# Designing an antibody Fv against a YCII-related protein

Target, a YCII-related domain-containing protein from a Rhodospirillaceae bacterium (possibly one domain of it): MPKFEAAIYNSRARDAKIGGQQPSGISADWANVRFVEVEAMNENMALIKLDQDYPKKDGYVVEEITPV

Starting antibody Fv: VH: EVQLVESGGGLMRPGGSLKLSCAASGFSISFSGMSWVRQTPEKRLEWVAYINYDGSEKYYADTEKGRFTISRDNAKNTLYLQLSSLKIEDTAMYYCVRGPLSPRLKSYWGQGTSVTVSS VL: DIKMTQSPSSMYASLGERVTFTCKASQDVDDELSWFQQRPGKSPKTLIYRATNLEDGVPSRFSGSGSGQDYSLTISSLEYEDMGVYFCLQTFYRPSTFGGGTKLELK

The site spans a helix bearing R14, K17 and I18, another bearing E43, N44 and L47, and a strand that includes V61 to T66. E5, N32, F35 and K56 also take part. Initially, the light chain meets the first helix, while the heavy chain covers the second helix and the strand.

Binder residues carry H: for the heavy chain or L: for the light chain and are numbered sequentially along each chain. Residues without a prefix are the target's. All structures and outcomes here are computed predictions, untested by experiment.

## The helices around K17 and L47

Trial 1 makes L:D30L + L:E32R, and the interface is predicted to be less stable than in the starting design. L:D30 forms a salt bridge with K17, L:E32 forms one with R14, and both hydrogen-bond to N32. Neither replacement keeps a steady contact. Removing both acids and putting arginine near a basic helix plausibly spoils the charge match, so the starting design stays.

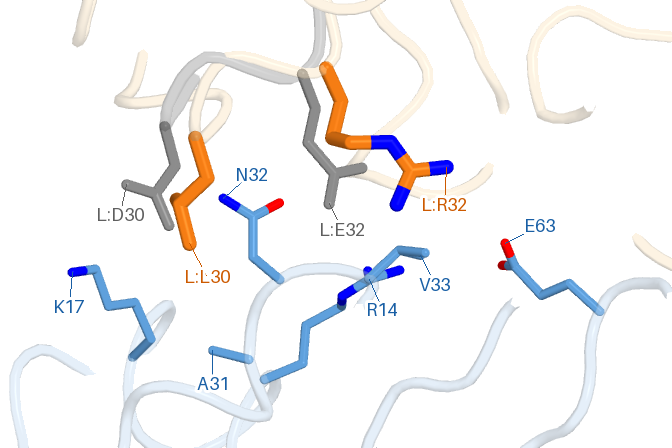
L:D30L + L:E32R near R14, K17 and N32, with old side chains in gray, new ones in orange and target residues in blue. Dashes in these pictures mark polar contacts in a single prediction; some don't hold up in repeat predictions, and the text doesn't count them.

Trial 2 assesses H:F31L + H:S102R, whose predicted binding is weaker than that of the best design so far. H:F31 rests against E43, N44, L47 and I65, and its backbone hydrogen-bonds to that of I65, whereas H:S102 only grazes E64. The variant cannot be placed on the target with confidence. Leucine may cover less of the patch than the ring does, but the added arginine could also be responsible. Neither is kept.

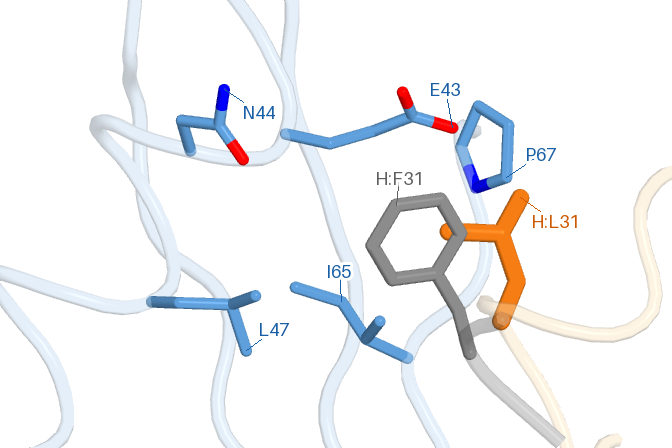
H:F31L beside E43, N44, L47 and I65.

In trial 3, the predicted binding verdict on H:Y50L + L:D30F is no real change. Leucine loses the hydrogen bond from H:Y50 to E63. L:F30 cannot form a salt bridge, but still lies against K17 and keeps the backbone hydrogen bond to N32. The bridge from L:E32 to R14 also goes, while L:F92 gains contact with A31. Nonpolar packing may offset the lost polar contacts, and the starting design remains.

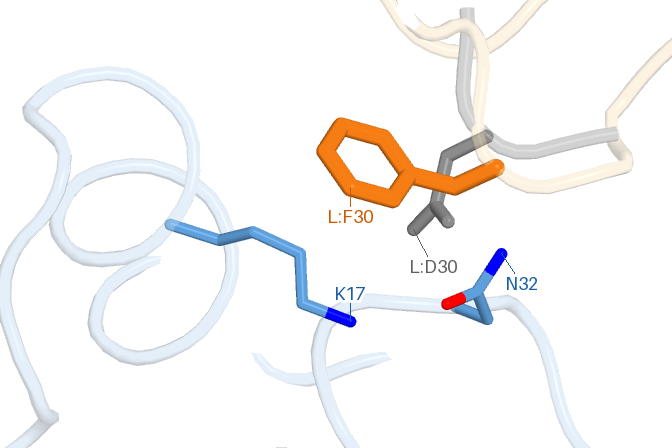
L:D30F beside K17 and N32.

With H:L105Q + L:D30E in trial 4, modelled binding comes out about equal to the best design so far. H:Q105 exchanges leucine's packing on T66 for a hydrogen bond to it, and leans on E64. L:E30 keeps the salt bridge with K17 but loses the packing there and the hydrogen bonds to N32. Gains and losses may cancel, and the pair is not adopted.

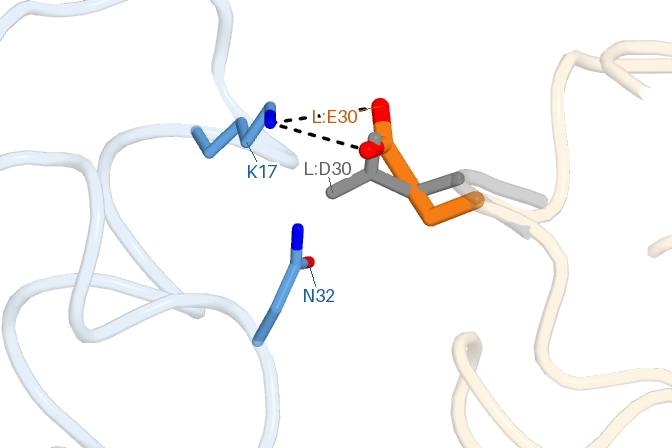
L:D30E beside K17 and N32.

For trial 5, H:D54W + L:E32P, predicted affinity declines. Both substitutions remove an acid from a salt bridge, H:D54 with K56 and L:E32 with R14, and the variant has no reliable placement. The lost charges, tryptophan's bulk or proline's constraint on the backbone could each contribute. Both acids stay.

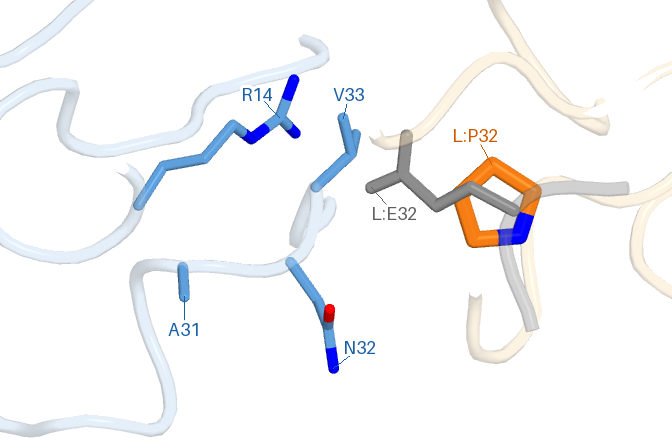
L:E32P near R14, A31, N32 and V33.

Trial 6 tests H:F31H + H:S32N + L:F92Y, and the binding prediction is strongly unfavorable. Beforehand, H:F31 covers the L47 patch, H:S32 touches E64, and L:F92 lies against R14, K17 and I18. Afterwards, the position of the Fv is uncertain. Making both phenyl rings more polar may disturb their packing, though no single substitution can be blamed. All three are discarded.

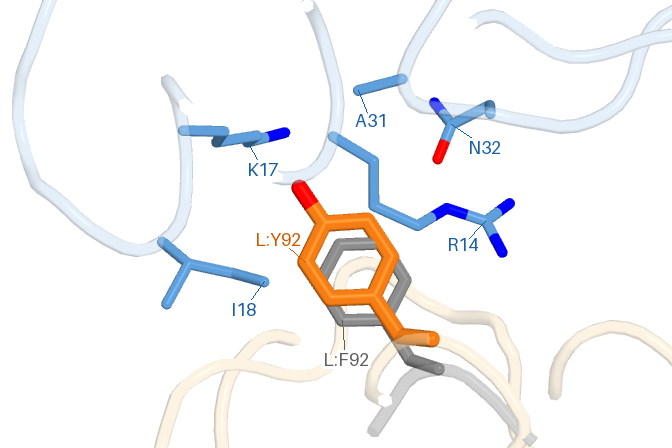
L:F92Y among R14, K17, I18, A31 and N32.

## The strand from V61 to T66

After H:N52L + H:L105F in trial 7, the interface is predicted to be more stable. H:N52 only brushes V62, and leucine makes similarly faint contact with V61, V62 and E63. H:F105 gives up the packing on T66 and just reaches E5. Elsewhere, the backbone of L:T91 gains a hydrogen bond to R14, while H:Y53 and H:E57 lose contact with V62 and V61, respectively. These contacts do not clearly explain the gain. The pair is carried forward into a new best design so far.

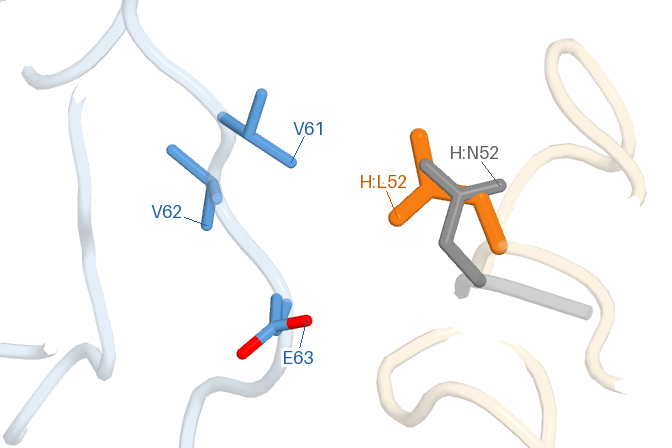
H:N52L beside V61, V62 and E63.

Trial 8 assesses H:S32T + H:E57I + H:F105Q, and its predicted binding is stronger than that of the best design so far. H:T32 adds a hydrogen bond to the existing packing on E64. H:I57 settles against V61, where glutamate had no steady contact, and H:Q105 restores packing on T66. A nonpolar side chain suits a valine surface, although the credit cannot be divided here. H:R98 loses a salt bridge with E64 and L:R50 a hydrogen bond to the V33 backbone, but all three substitutions are kept.

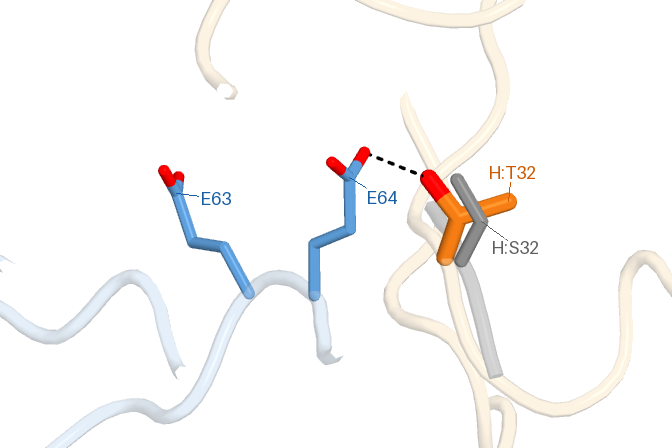
H:S32T beside E63 and E64.

## Side chains facing L47, K17 and V61

In trial 9, the predicted verdict on H:F31R + L:D30L is much weaker binding. The ring over L47 and I65 becomes a flexible, charged side chain, and the acid paired with K17 becomes nonpolar. No dependable model of the complex emerges. Since L:D30F was tolerated in trial 3, losing that acid seems an incomplete explanation, and arginine may fit the L47 patch poorly even with E43 nearby. The pair is dropped.

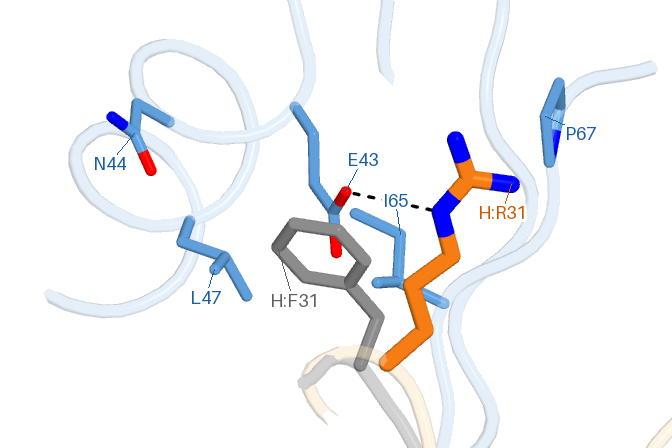
H:F31R beside E43, N44, L47 and I65.

With L:D30E alone in trial 10, modelled binding comes out stronger than for the best design so far. Glutamate retains the packing and salt bridge with K17 and a hydrogen bond to N32, though the bond from its backbone is lost. L:E32 also loses its bridge to R14, and L:F92 its contact with K17. The longer acid may meet K17 more comfortably, but the contacts alone do not account for the gain. It is kept. The neutral result of trial 4 came with a second substitution and a different background, either of which could have masked a benefit.

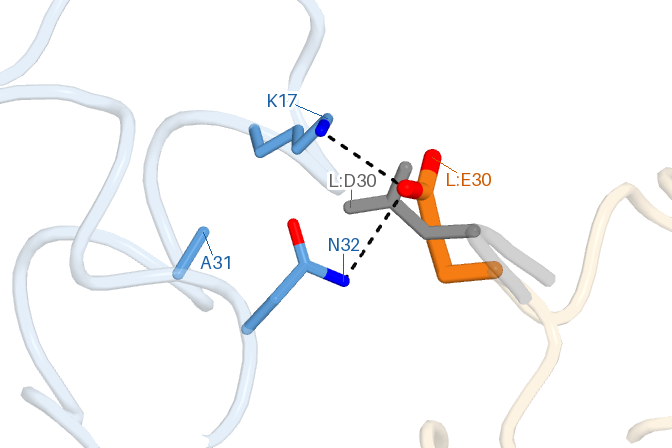
L:D30E near K17, A31 and N32.

For trial 11, H:I57V, predicted affinity falls below the best design so far. Isoleucine packs against V61, whereas valine, one carbon shorter, makes no steady contact. With nothing else substituted, this suggests that the position needs reach as well as nonpolar character. H:I57 stays.

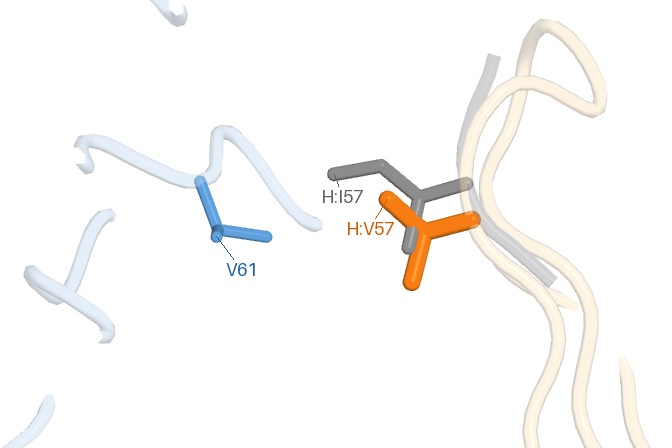
H:I57V opposite V61.

Trial 12 tests H:F31H + L:R50L, and the binding prediction is unfavorable. Histidine keeps the contact with E43 and the backbone bond to I65, and hydrogen-bonds to N44, but no longer packs on L47. L:L50 lies against F35 as arginine did. Nearby contacts shuffle: H:P103 replaces H:R104 on F35, H:P100 leaves E63, and L:E32 regains R14. Lost nonpolar contact with L47 is a plausible cause, though the trial does not isolate it. Neither substitution is retained.

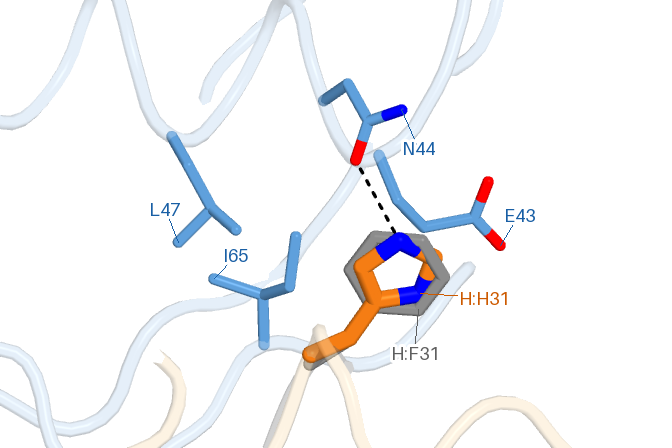
H:F31H beside E43, N44, L47 and I65.

## K56 and the strand at E63

After H:L52K + H:Y53S + L:Y93F in trial 13, the interface is predicted to be far less stable. H:L52 sits loosely by K56 and the strand, H:Y53 packs on L47 and hydrogen-bonds to K56, and L:Y93 rests on I18. The variant's placement is unresolved, so its new contacts are unknown. Lysine may repel K56, and serine is probably too small to stand in for the tyrosine ring. The set is rejected.

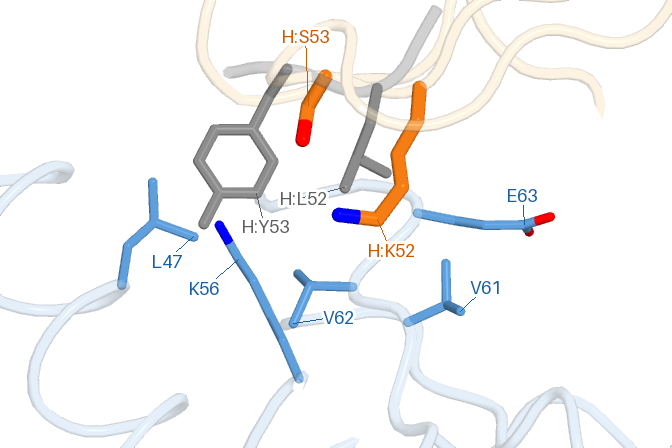
H:L52K + H:Y53S near L47, K56, V61, V62 and E63.

Trial 14 assesses H:G33F + H:Y50M + H:P100W, whose predicted binding is far weaker than that of the best design so far. H:F33 keeps glycine's backbone hydrogen bond with E63 and adds packing there. H:M50, like the tyrosine in this background, hardly reaches E63, and H:W100 loses proline's contact with it. H:Y53 also loses its hydrogen bond to K56. These shifts do not explain so large a drop, though the new rings may crowd the binder's loops. None is kept.

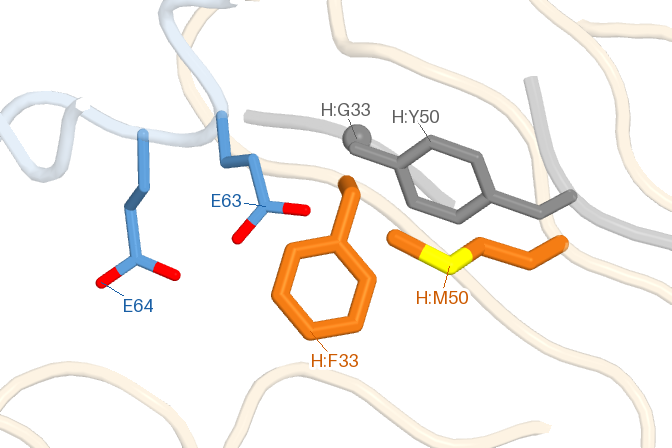
H:G33F + H:Y50M beside E63 and E64.

In trial 15, the predicted verdict on H:L52D + H:S56D + H:G99L is improved binding. H:L52 and H:S56 make only glancing contact with K56, but each aspartate forms a salt bridge with it. H:Y53 trades its hydrogen bond to K56 for packing, H:I57 also packs on that lysine, and H:Y50 hydrogen-bonds to E63. H:L99 has no steady target contact, and H:T32 loses its hydrogen bond to E64. Surrounding the lysine's charged tip with acids while covering its hydrocarbon stem is the likely benefit. All three are carried forward.

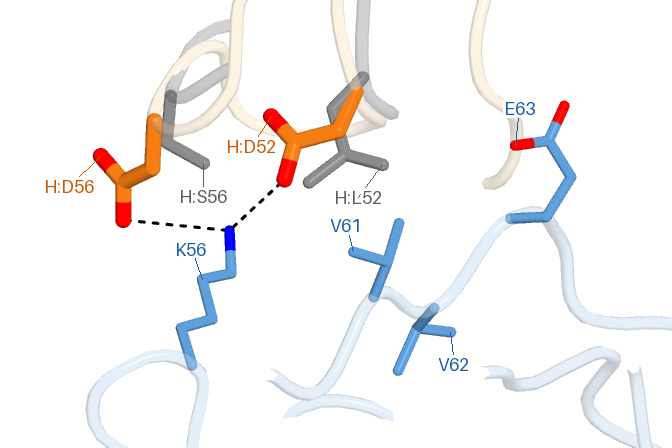
H:L52D + H:S56D near K56, V61, V62 and E63.

With H:D52G in trial 16, modelled binding comes out far weaker than for the best design so far. Glycine loses the salt bridge with K56. The hydrogen bonds from H:G33 and H:Y50 to E63 go too, as does the packing of H:Y53 on K56, and new contacts with N44, F35 and E5 do not compensate. Earlier designs managed with asparagine or leucine here, so glycine's flexibility may matter alongside the lost charge. H:D52 stays.

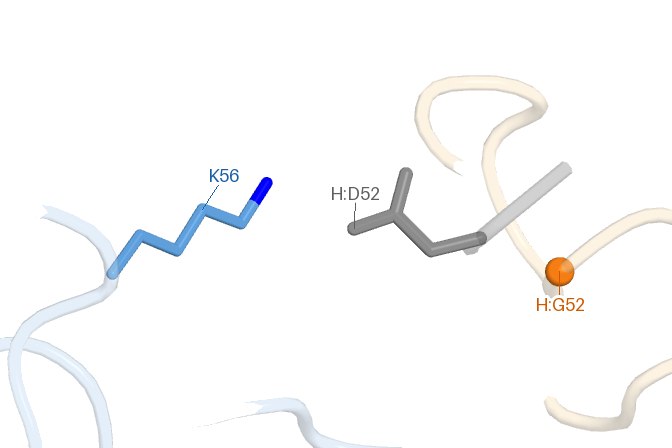
H:D52G opposite K56.

## The whole interface

The best design overall comes from trial 15. It differs from the start by H:S32T + H:N52D + H:S56D + H:E57I + H:G99L + H:L105Q + L:D30E. Its interface is modelled with confidence, and it is predicted to bind far better than the starting Fv.

Final design: VH: EVQLVESGGGLMRPGGSLKLSCAASGFSISFTGMSWVRQTPEKRLEWVAYIDYDGDIKYYADTEKGRFTISRDNAKNTLYLQLSSLKIEDTAMYYCVRLPLSPRQKSYWGQGTSVTVSS VL: DIKMTQSPSSMYASLGERVTFTCKASQDVEDELSWFQQRPGKSPKTLIYRATNLEDGVPSRFSGSGSGQDYSLTISSLEYEDMGVYFCLQTFYRPSTFGGGTKLELK

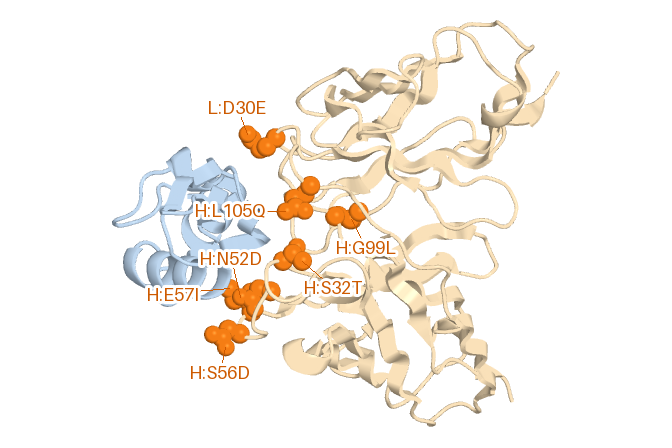
The whole final complex, with the target in pale blue, the binder in pale orange and side chains that differ from the start as orange spheres.

The predictions favor acids facing the target's basic residues: H:D52, H:D54 and H:D56 around K56, L:E30 at K17 and L:E32 at R14. H:D52 and L:E30 have support from single substitutions. In the other direction, H:R104 pairs with E5 and L:R94 with D15, although neither was varied.

They also favor nonpolar side chains large enough to reach their partners: H:I57 on V61, H:F31 on L47 and I65, H:Y53 on L47 and V62, and L:F92 and L:Y93 on I18. Every variant replacing H:F31 fares worse, though always with other substitutions alongside. Along the strand, the favored design makes backbone hydrogen bonds from H:F31 to I65 and from H:G33 to E63, supported by polar contacts from H:Y50 to E63 and H:Q105 to T66.

The clearest things to avoid, by these predictions, are glycine in place of H:D52 and shortening H:I57 to valine. Combined substitutions also argue, less firmly, against positive charge facing R14 or K56, against stripping the rings from H:F31 or H:Y53, and against adding bulky aromatics near E63.